# Side-chain swaps in a minibinder against nucleoid-associated protein H180DRAFT_04155

A methionine at the start of a helix marked one end of the binding site on H180DRAFT_04155, a nucleoid-associated protein from Actinomycetes. The rest of the site, rich in leucine and glutamine, lay against two helices of a 64-residue minibinder. All structures and binding effects described here were computed, and none was tested experimentally.

Target sequence: MIPGDGGGQPDMQQLLQQAQKMQQDLAAAQQELAETMVEGSSGGGLVRASVNGTGELEGLVIDPKAVDPEDTETLADLVLAAVRDATASAEQLQQQKLGPLAQGMGGGGGTPGLPF

Starting binder sequence: SPPSYFDRLVMAILLFYQGLIDRMFDQIRNDGYDDEGQIEYTKQLQRRNERLKEAVRERVRRAQ

Backbone model:
Amino acid sequence: MIPGDGGGQPDMQQLLQQAQKMQQDLAAAQQELAETMVEGSSGGGLVRASVNGTGELEGLVIDPKAVDPEDTETLADLVLAAVRDATASAEQLQQQKLGPLAQGMGGGGGTPGLPF
Amino acid sequence: SPPSYFDRLVMAILLFYQGLIDRMFDQIRNDGYDDEGQIEYTKQLQRRNERLKEAVRERVRRAQ
């Protein structure tokens, strides 16, 4: 229950306003995330990955020094590491922008095994 | 592959939002609420929320 010194249950008009605000906040957060770029790297900067705030990979820059035609496994590992680093940064941003909405008014942490 | 963290967060938000919409329908049903404009808006919120949930499900299916 939200603090009780404001009276009883929210009436229908208050519920409508709350739902509208949450919808607006979700749309704004999704738009902001899609327009934001975050970067990750591996190999001391030999590979850099860029993802947007929703985690979609937008770019990769590979230094020629990272490329050995006789050892493509190392290059693949560097690419995966850079993408994972960028993805982790995007997830922190997603938690910042969407986490309060997912928790409703900032309740506890998220639950394991989200519904899908 | 598993659904992305982003899609899991968005679905969680849409499920919380479904809870608000369910409460609005409960007030309509249980309290004899008869404001036709607000009832229609609640139905619109429900339809929109269902479309948003389906969009997330589609992204998840395409990623697998």

Swaps always refer to the binder, and target residues are labelled as such.

## I13M

Binder I13 sat among target L26, L98, L101 and A102. With I13M, binding was predicted to be far poorer. No reliable pose emerged, though the longer methionine may have fitted this hydrophobic cluster badly. The swap was dropped.

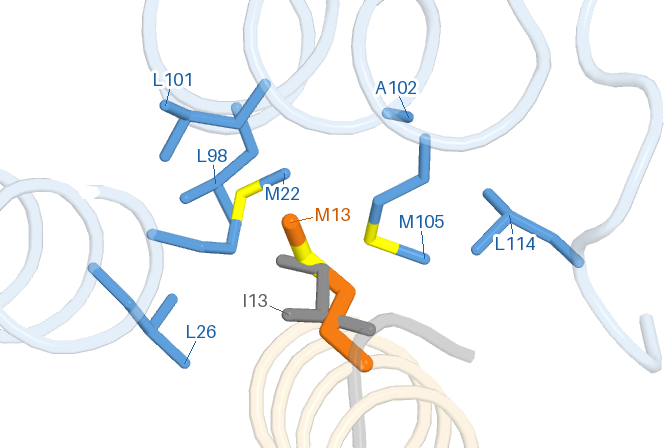
I13M near target L26, L98, L101 and A102, with the old side chain gray, the new one orange and target residues blue. The close-ups each come from a single predicted structure, whose polar contacts are dashed; only those that persist from model to model count as bonds in the text.

## M24D

Binder M24 rested against target M12, L15 and L16. Relative to the starting design, M24D greatly weakened the modelled association. Aspartate lost target L15, and binder I28 and Y33 lost target M12, despite some gains elsewhere. A charge probably suited this nonpolar patch poorly, and M24 was retained.

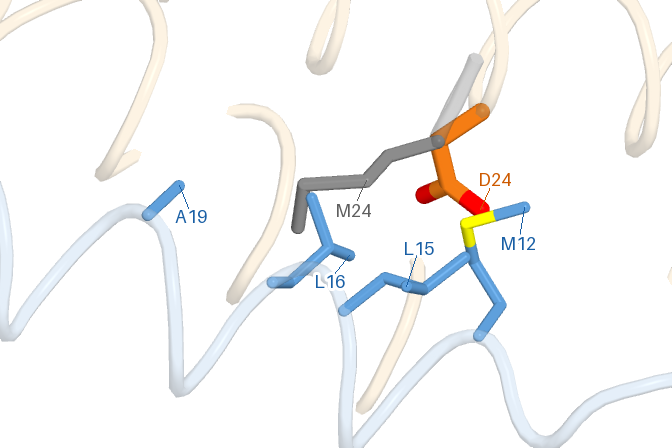
M24D beside target M12, L15 and L16.

## Y5L+Q27M

Binder Y5 touched target E91 and Q94 and hydrogen-bonded to Q95, while binder Q27 bonded to the backbone of target P10 and M12. According to the prediction, the pair made the binder better at holding the target. L5 kept only target E91, and M27 lay against target D11 and M12. Nonpolar contact between the methionines may have helped, although neither swap was isolated. Both were carried forward.

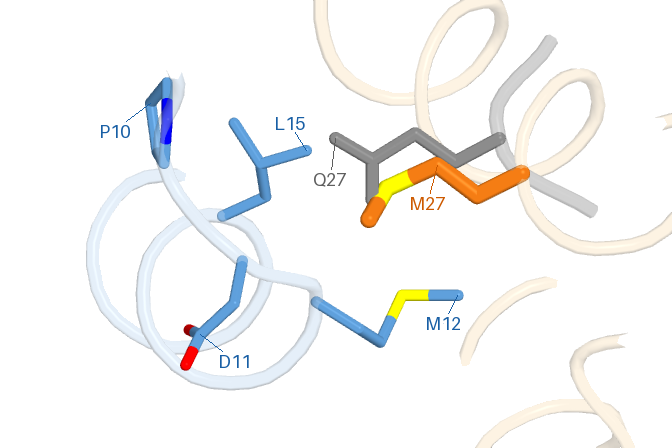
Q27M beside target P10, D11 and M12.

## L5R+L14H

Binder L5 contacted target E91, and binder L14 contacted target L26. Relative to the best design so far, this design was expected to bind far worse. R5 stayed against target E91, but H14 only grazed target L26. Lost hydrophobic contact may have outweighed any charge attraction. Neither swap was kept.

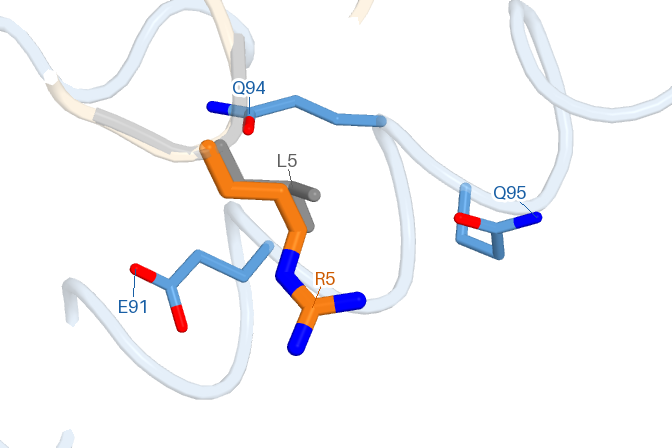
L5R near target E91, Q94 and Q95.

## L5Y+L9E+L45V

Binder L5 met target E91, binder L9 met target Q94 and L98, and binder L45 brushed target L16, A19 and Q23. The model indicated severely impaired binding. Y5 regained target Q94 and Q95, E9 kept only target L98, and V45 skimmed target A19. A carboxylate against leucine was a plausible cause, and the set was discarded.

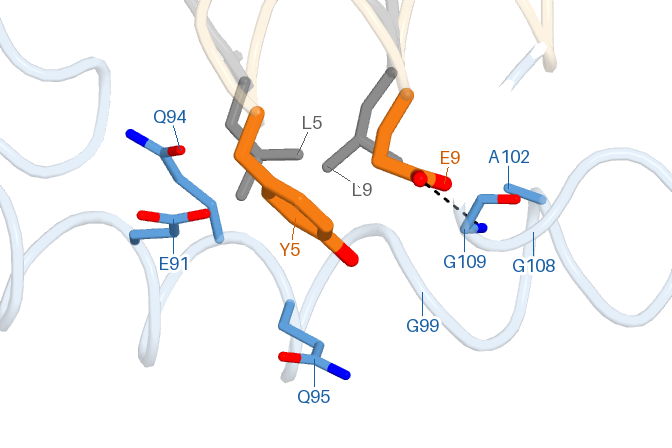
L5Y+L9E near target E91, Q94 and Q95.

## Y17L

Binder Y17, midway along the first helix, touched target A19 and Q23 and hydrogen-bonded to the latter. With Y17L, binding was predicted to be better. Leucine gave up the bond but added target M22, while binder Y41 and L45 gained target Q20 and Q23, respectively. The smaller side chain may have let the second helix settle closer. The swap was adopted.

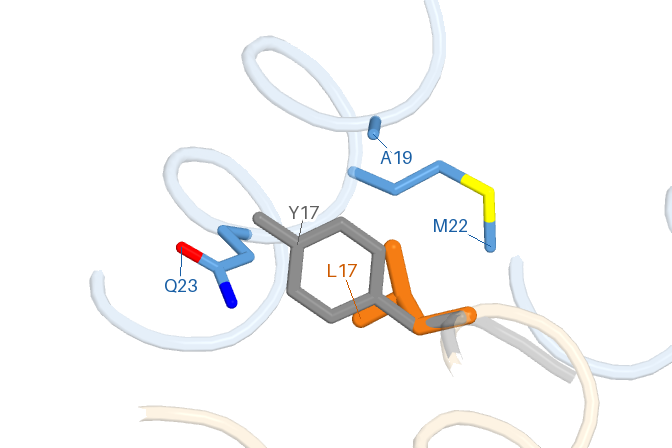
Y17L beside target A19, M22 and Q23.

## I13Y+T42K

Binder I13 occupied the cluster around target L26 and L98, while binder T42 lightly touched target M12 and L16. Relative to the best design so far, the pair sharply weakened the computed association. Y13 reached target M22 and M105, bonding to the M22 backbone, but lost L98 and A102. K42 leaned on target M12. The ring was probably too large for the cluster, and both swaps were dropped.

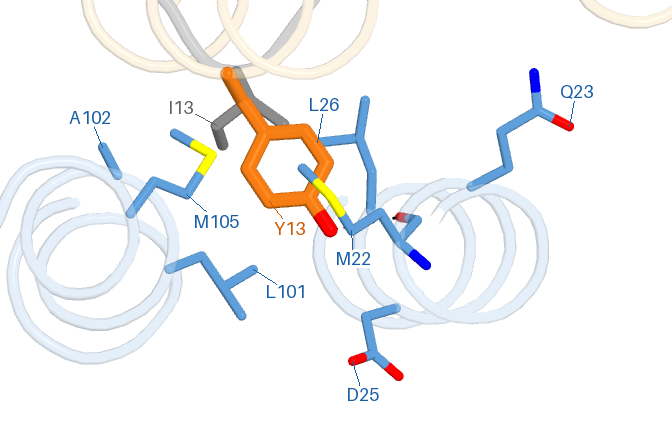
I13Y among target M22, L26, L101 and M105.

## F16H+L17K+L45P

Binder F16 touched target M22, binder L17 spanned target A19, M22 and Q23, and binder L45 met target Q23. The prediction made this design far worse at holding the target. It could not be placed reliably. Added polarity near target M22 or a proline within the second helix could each have been responsible. None was retained.

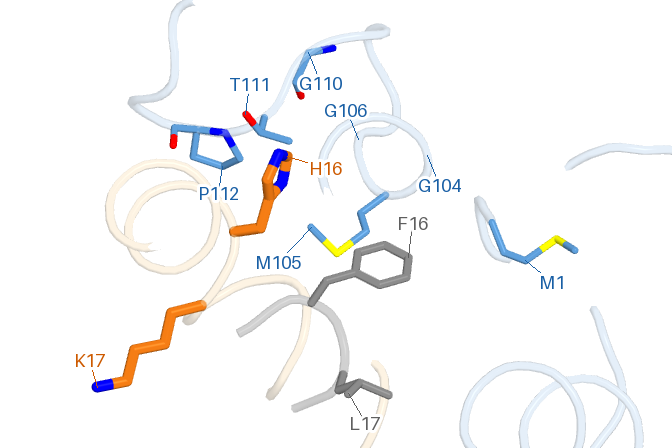
F16H+L17K, laid onto the earlier design's pose, near target G104, M105 and G106.

## L17Q+M27I+T42D

Binder L17 lay on target A19, M22 and Q23, binder M27 met target D11 and M12, and binder T42 grazed target M12 and L16. This design was expected to bind far worse than the best so far. Its pose was uncertain, so contacts offered no explanation, though polar groups facing nonpolar ones may have contributed. It was set aside.

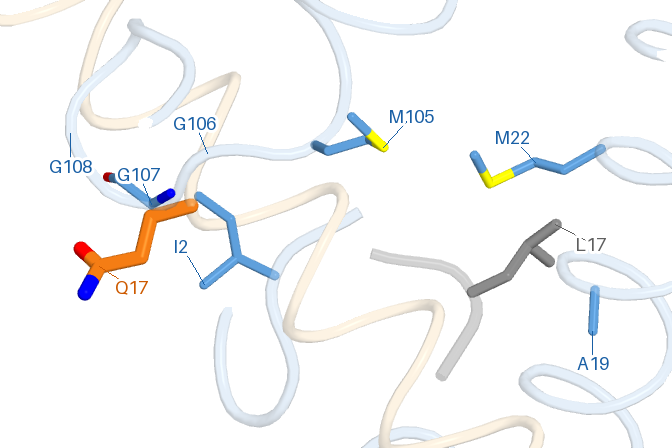
L17Q, laid onto the earlier design's pose, near target A19 and M22.

## F6I+L45R

Binder F6 contacted target Q30, L33, T54, Q94 and L98, with a backbone hydrogen bond to Q94. Binder L45 met target Q23. The model returned greatly impaired binding and no dependable pose. Either the β-branched isoleucine or the long, charged arginine may have fitted badly, and neither was kept.

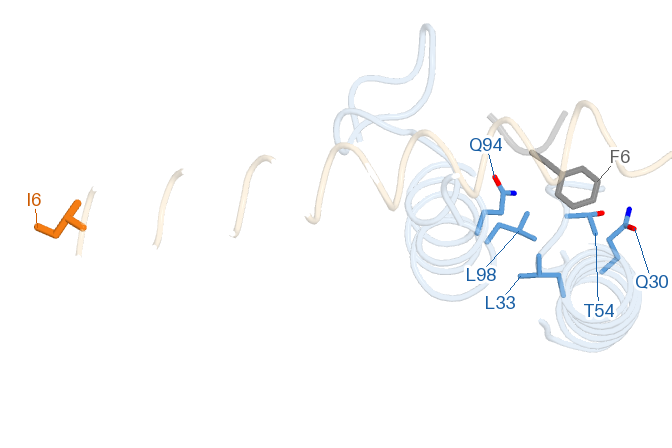
F6I, laid onto the earlier design's pose, near target L33, T54, Q94 and L98.

## R8L+R23K+M24F

Binder R8 had no consistent partner, binder R23 touched target L15, and binder M24 covered target M12, L15 and L16. With these swaps, binding was predicted to be far poorer. The swapped positions showed unchanged contacts, but binder I28 lost target M12 and binder L45 lost target Q23. The rigid ring may have shifted the surrounding packing. The set was rejected.

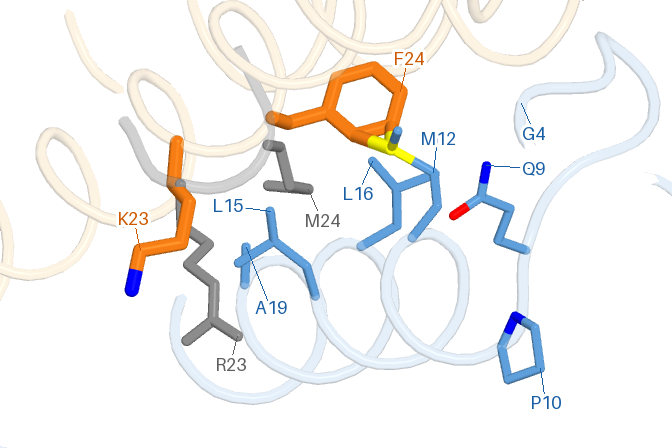
R23K+M24F near target M12, L15 and L16.

## M24R+R48N

Binder M24 covered target M12, L15 and L16, and binder R48 touched target Q23. Relative to the best design so far, the pair greatly weakened the modelled association. N48 hydrogen-bonded to target Q23, but binder R23 and R24 both lacked contact with target L15. As with aspartate, charge at position 24 probably disturbed the patch. Both swaps were dropped.

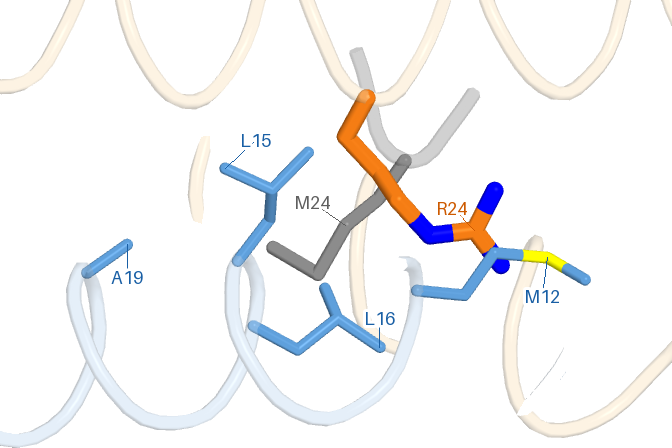
M24R beside target M12, L15 and L16.

## L17M+L20F+R23M

Binder L17 contacted target A19, M22 and Q23, binder L20 met target Q18 and A19, and binder R23 met target L15. According to the prediction, the binder became far worse at holding the target. The pose changed, with M17 keeping target M22 and Q23 while F20 and M23 made no lasting contact. No single swap could be blamed, and none was kept.

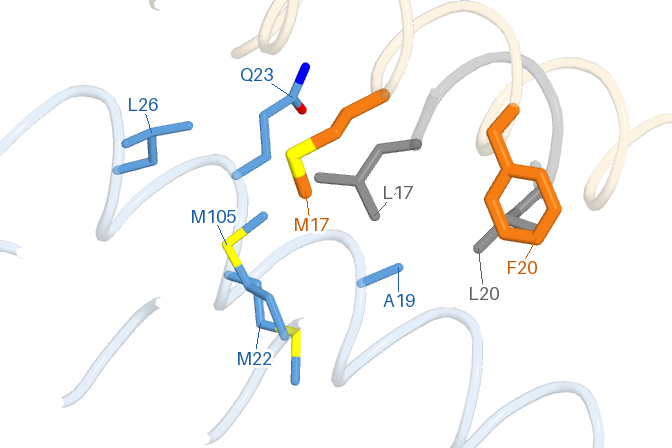
L17M+L20F near target A19, M22 and Q23, with the old binder laid onto the new pose.

## L17I+Y33I+Y41A

Binder L17 touched target A19, M22 and Q23, binder loop residue Y33 touched target M12, and binder Y41 touched target L16 and Q20. This design was expected to bind better than the best so far. I17 lost target A19, I33 kept target M12, and A41 kept only target L16. Meanwhile, binder Q38 gained target M12, and binder L45 gained target A19 and Q20. Reduced bulk may have let the second helix approach more closely. All three swaps were carried forward together.

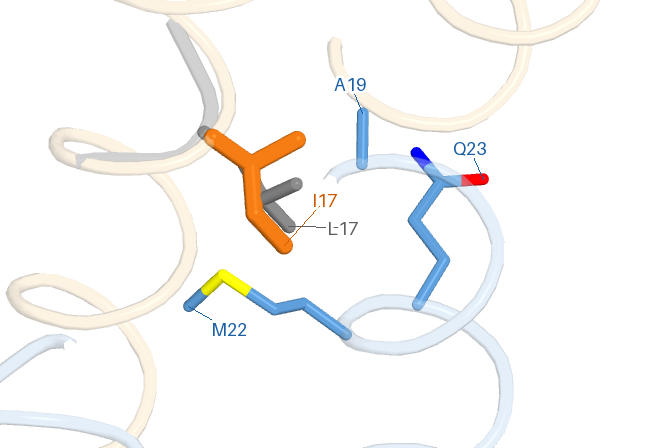
L17I beside target A19, M22 and Q23.

## F6L

Binder F6 still reached target Q30, L33, T54, Q94 and L98. The model indicated essentially unaltered binding for F6L. Leucine retained only target T54 and Q94, so the contacts did not explain this tolerance, but the ring appeared dispensable. F6 stayed.

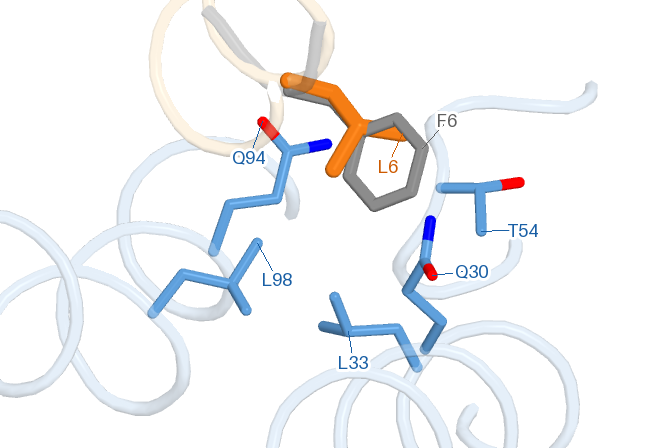
F6L near target L33, T54, Q94 and L98.

## L20F+A41I

Binder L20 lay against target Q18 and A19, and binder A41 against target L16. With this pair, binding was predicted to be comparable. F20 contacted target L15, Q18 and M22, while I41 kept target L16, suggesting an even exchange of nonpolar packing. The pair was not adopted.

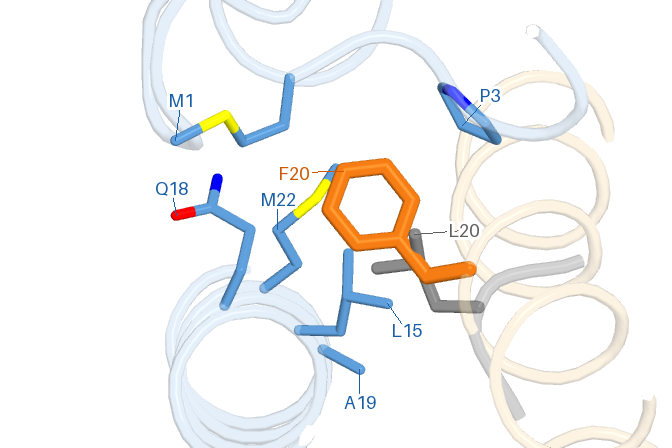
L20F near target L15, Q18, A19 and M22.

## Y5L+Y17I+Q27M+Y33I+Y41A

The best design overall combined these swaps. It had a confidently modelled interface and was predicted to bind far better than the start.

Final binder sequence: SPPSLFDRLVMAILLFIQGLIDRMFDMIRNDGIDDEGQIEATKQLQRRNERLKEAVRERVRRAQ

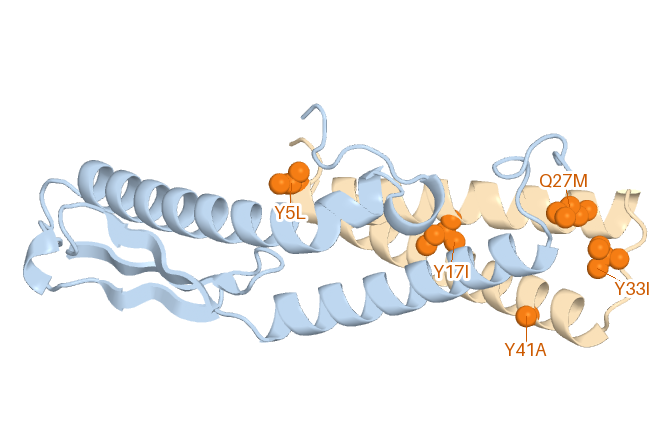
The final complex, with the target pale blue, the binder pale orange and side chains that differ from the start as orange spheres.

The predictions favored a continuous nonpolar face along the binder's first helix. Position 13 did best with isoleucine against target L26, L98, L101 and A102, flanked by binder L9 and L14. Binder position 6 accepted phenylalanine or leucine. Near target M12, L15 and L16, the favored designs carried flexible methionines at binder positions 24 and 27.

A branched aliphatic side chain at binder position 17 suited target M22 and Q23, and leucine at position 45 supported it from the second helix. Positions 20 and 41 tolerated larger nonpolar residues when changed together.

The predictions most clearly disfavored methionine at position 13 and aspartate at 24. Evidence from combined swaps also argued, less directly, against aromatic rings at either position, polar or charged replacements along the nonpolar face, and proline within the second helix.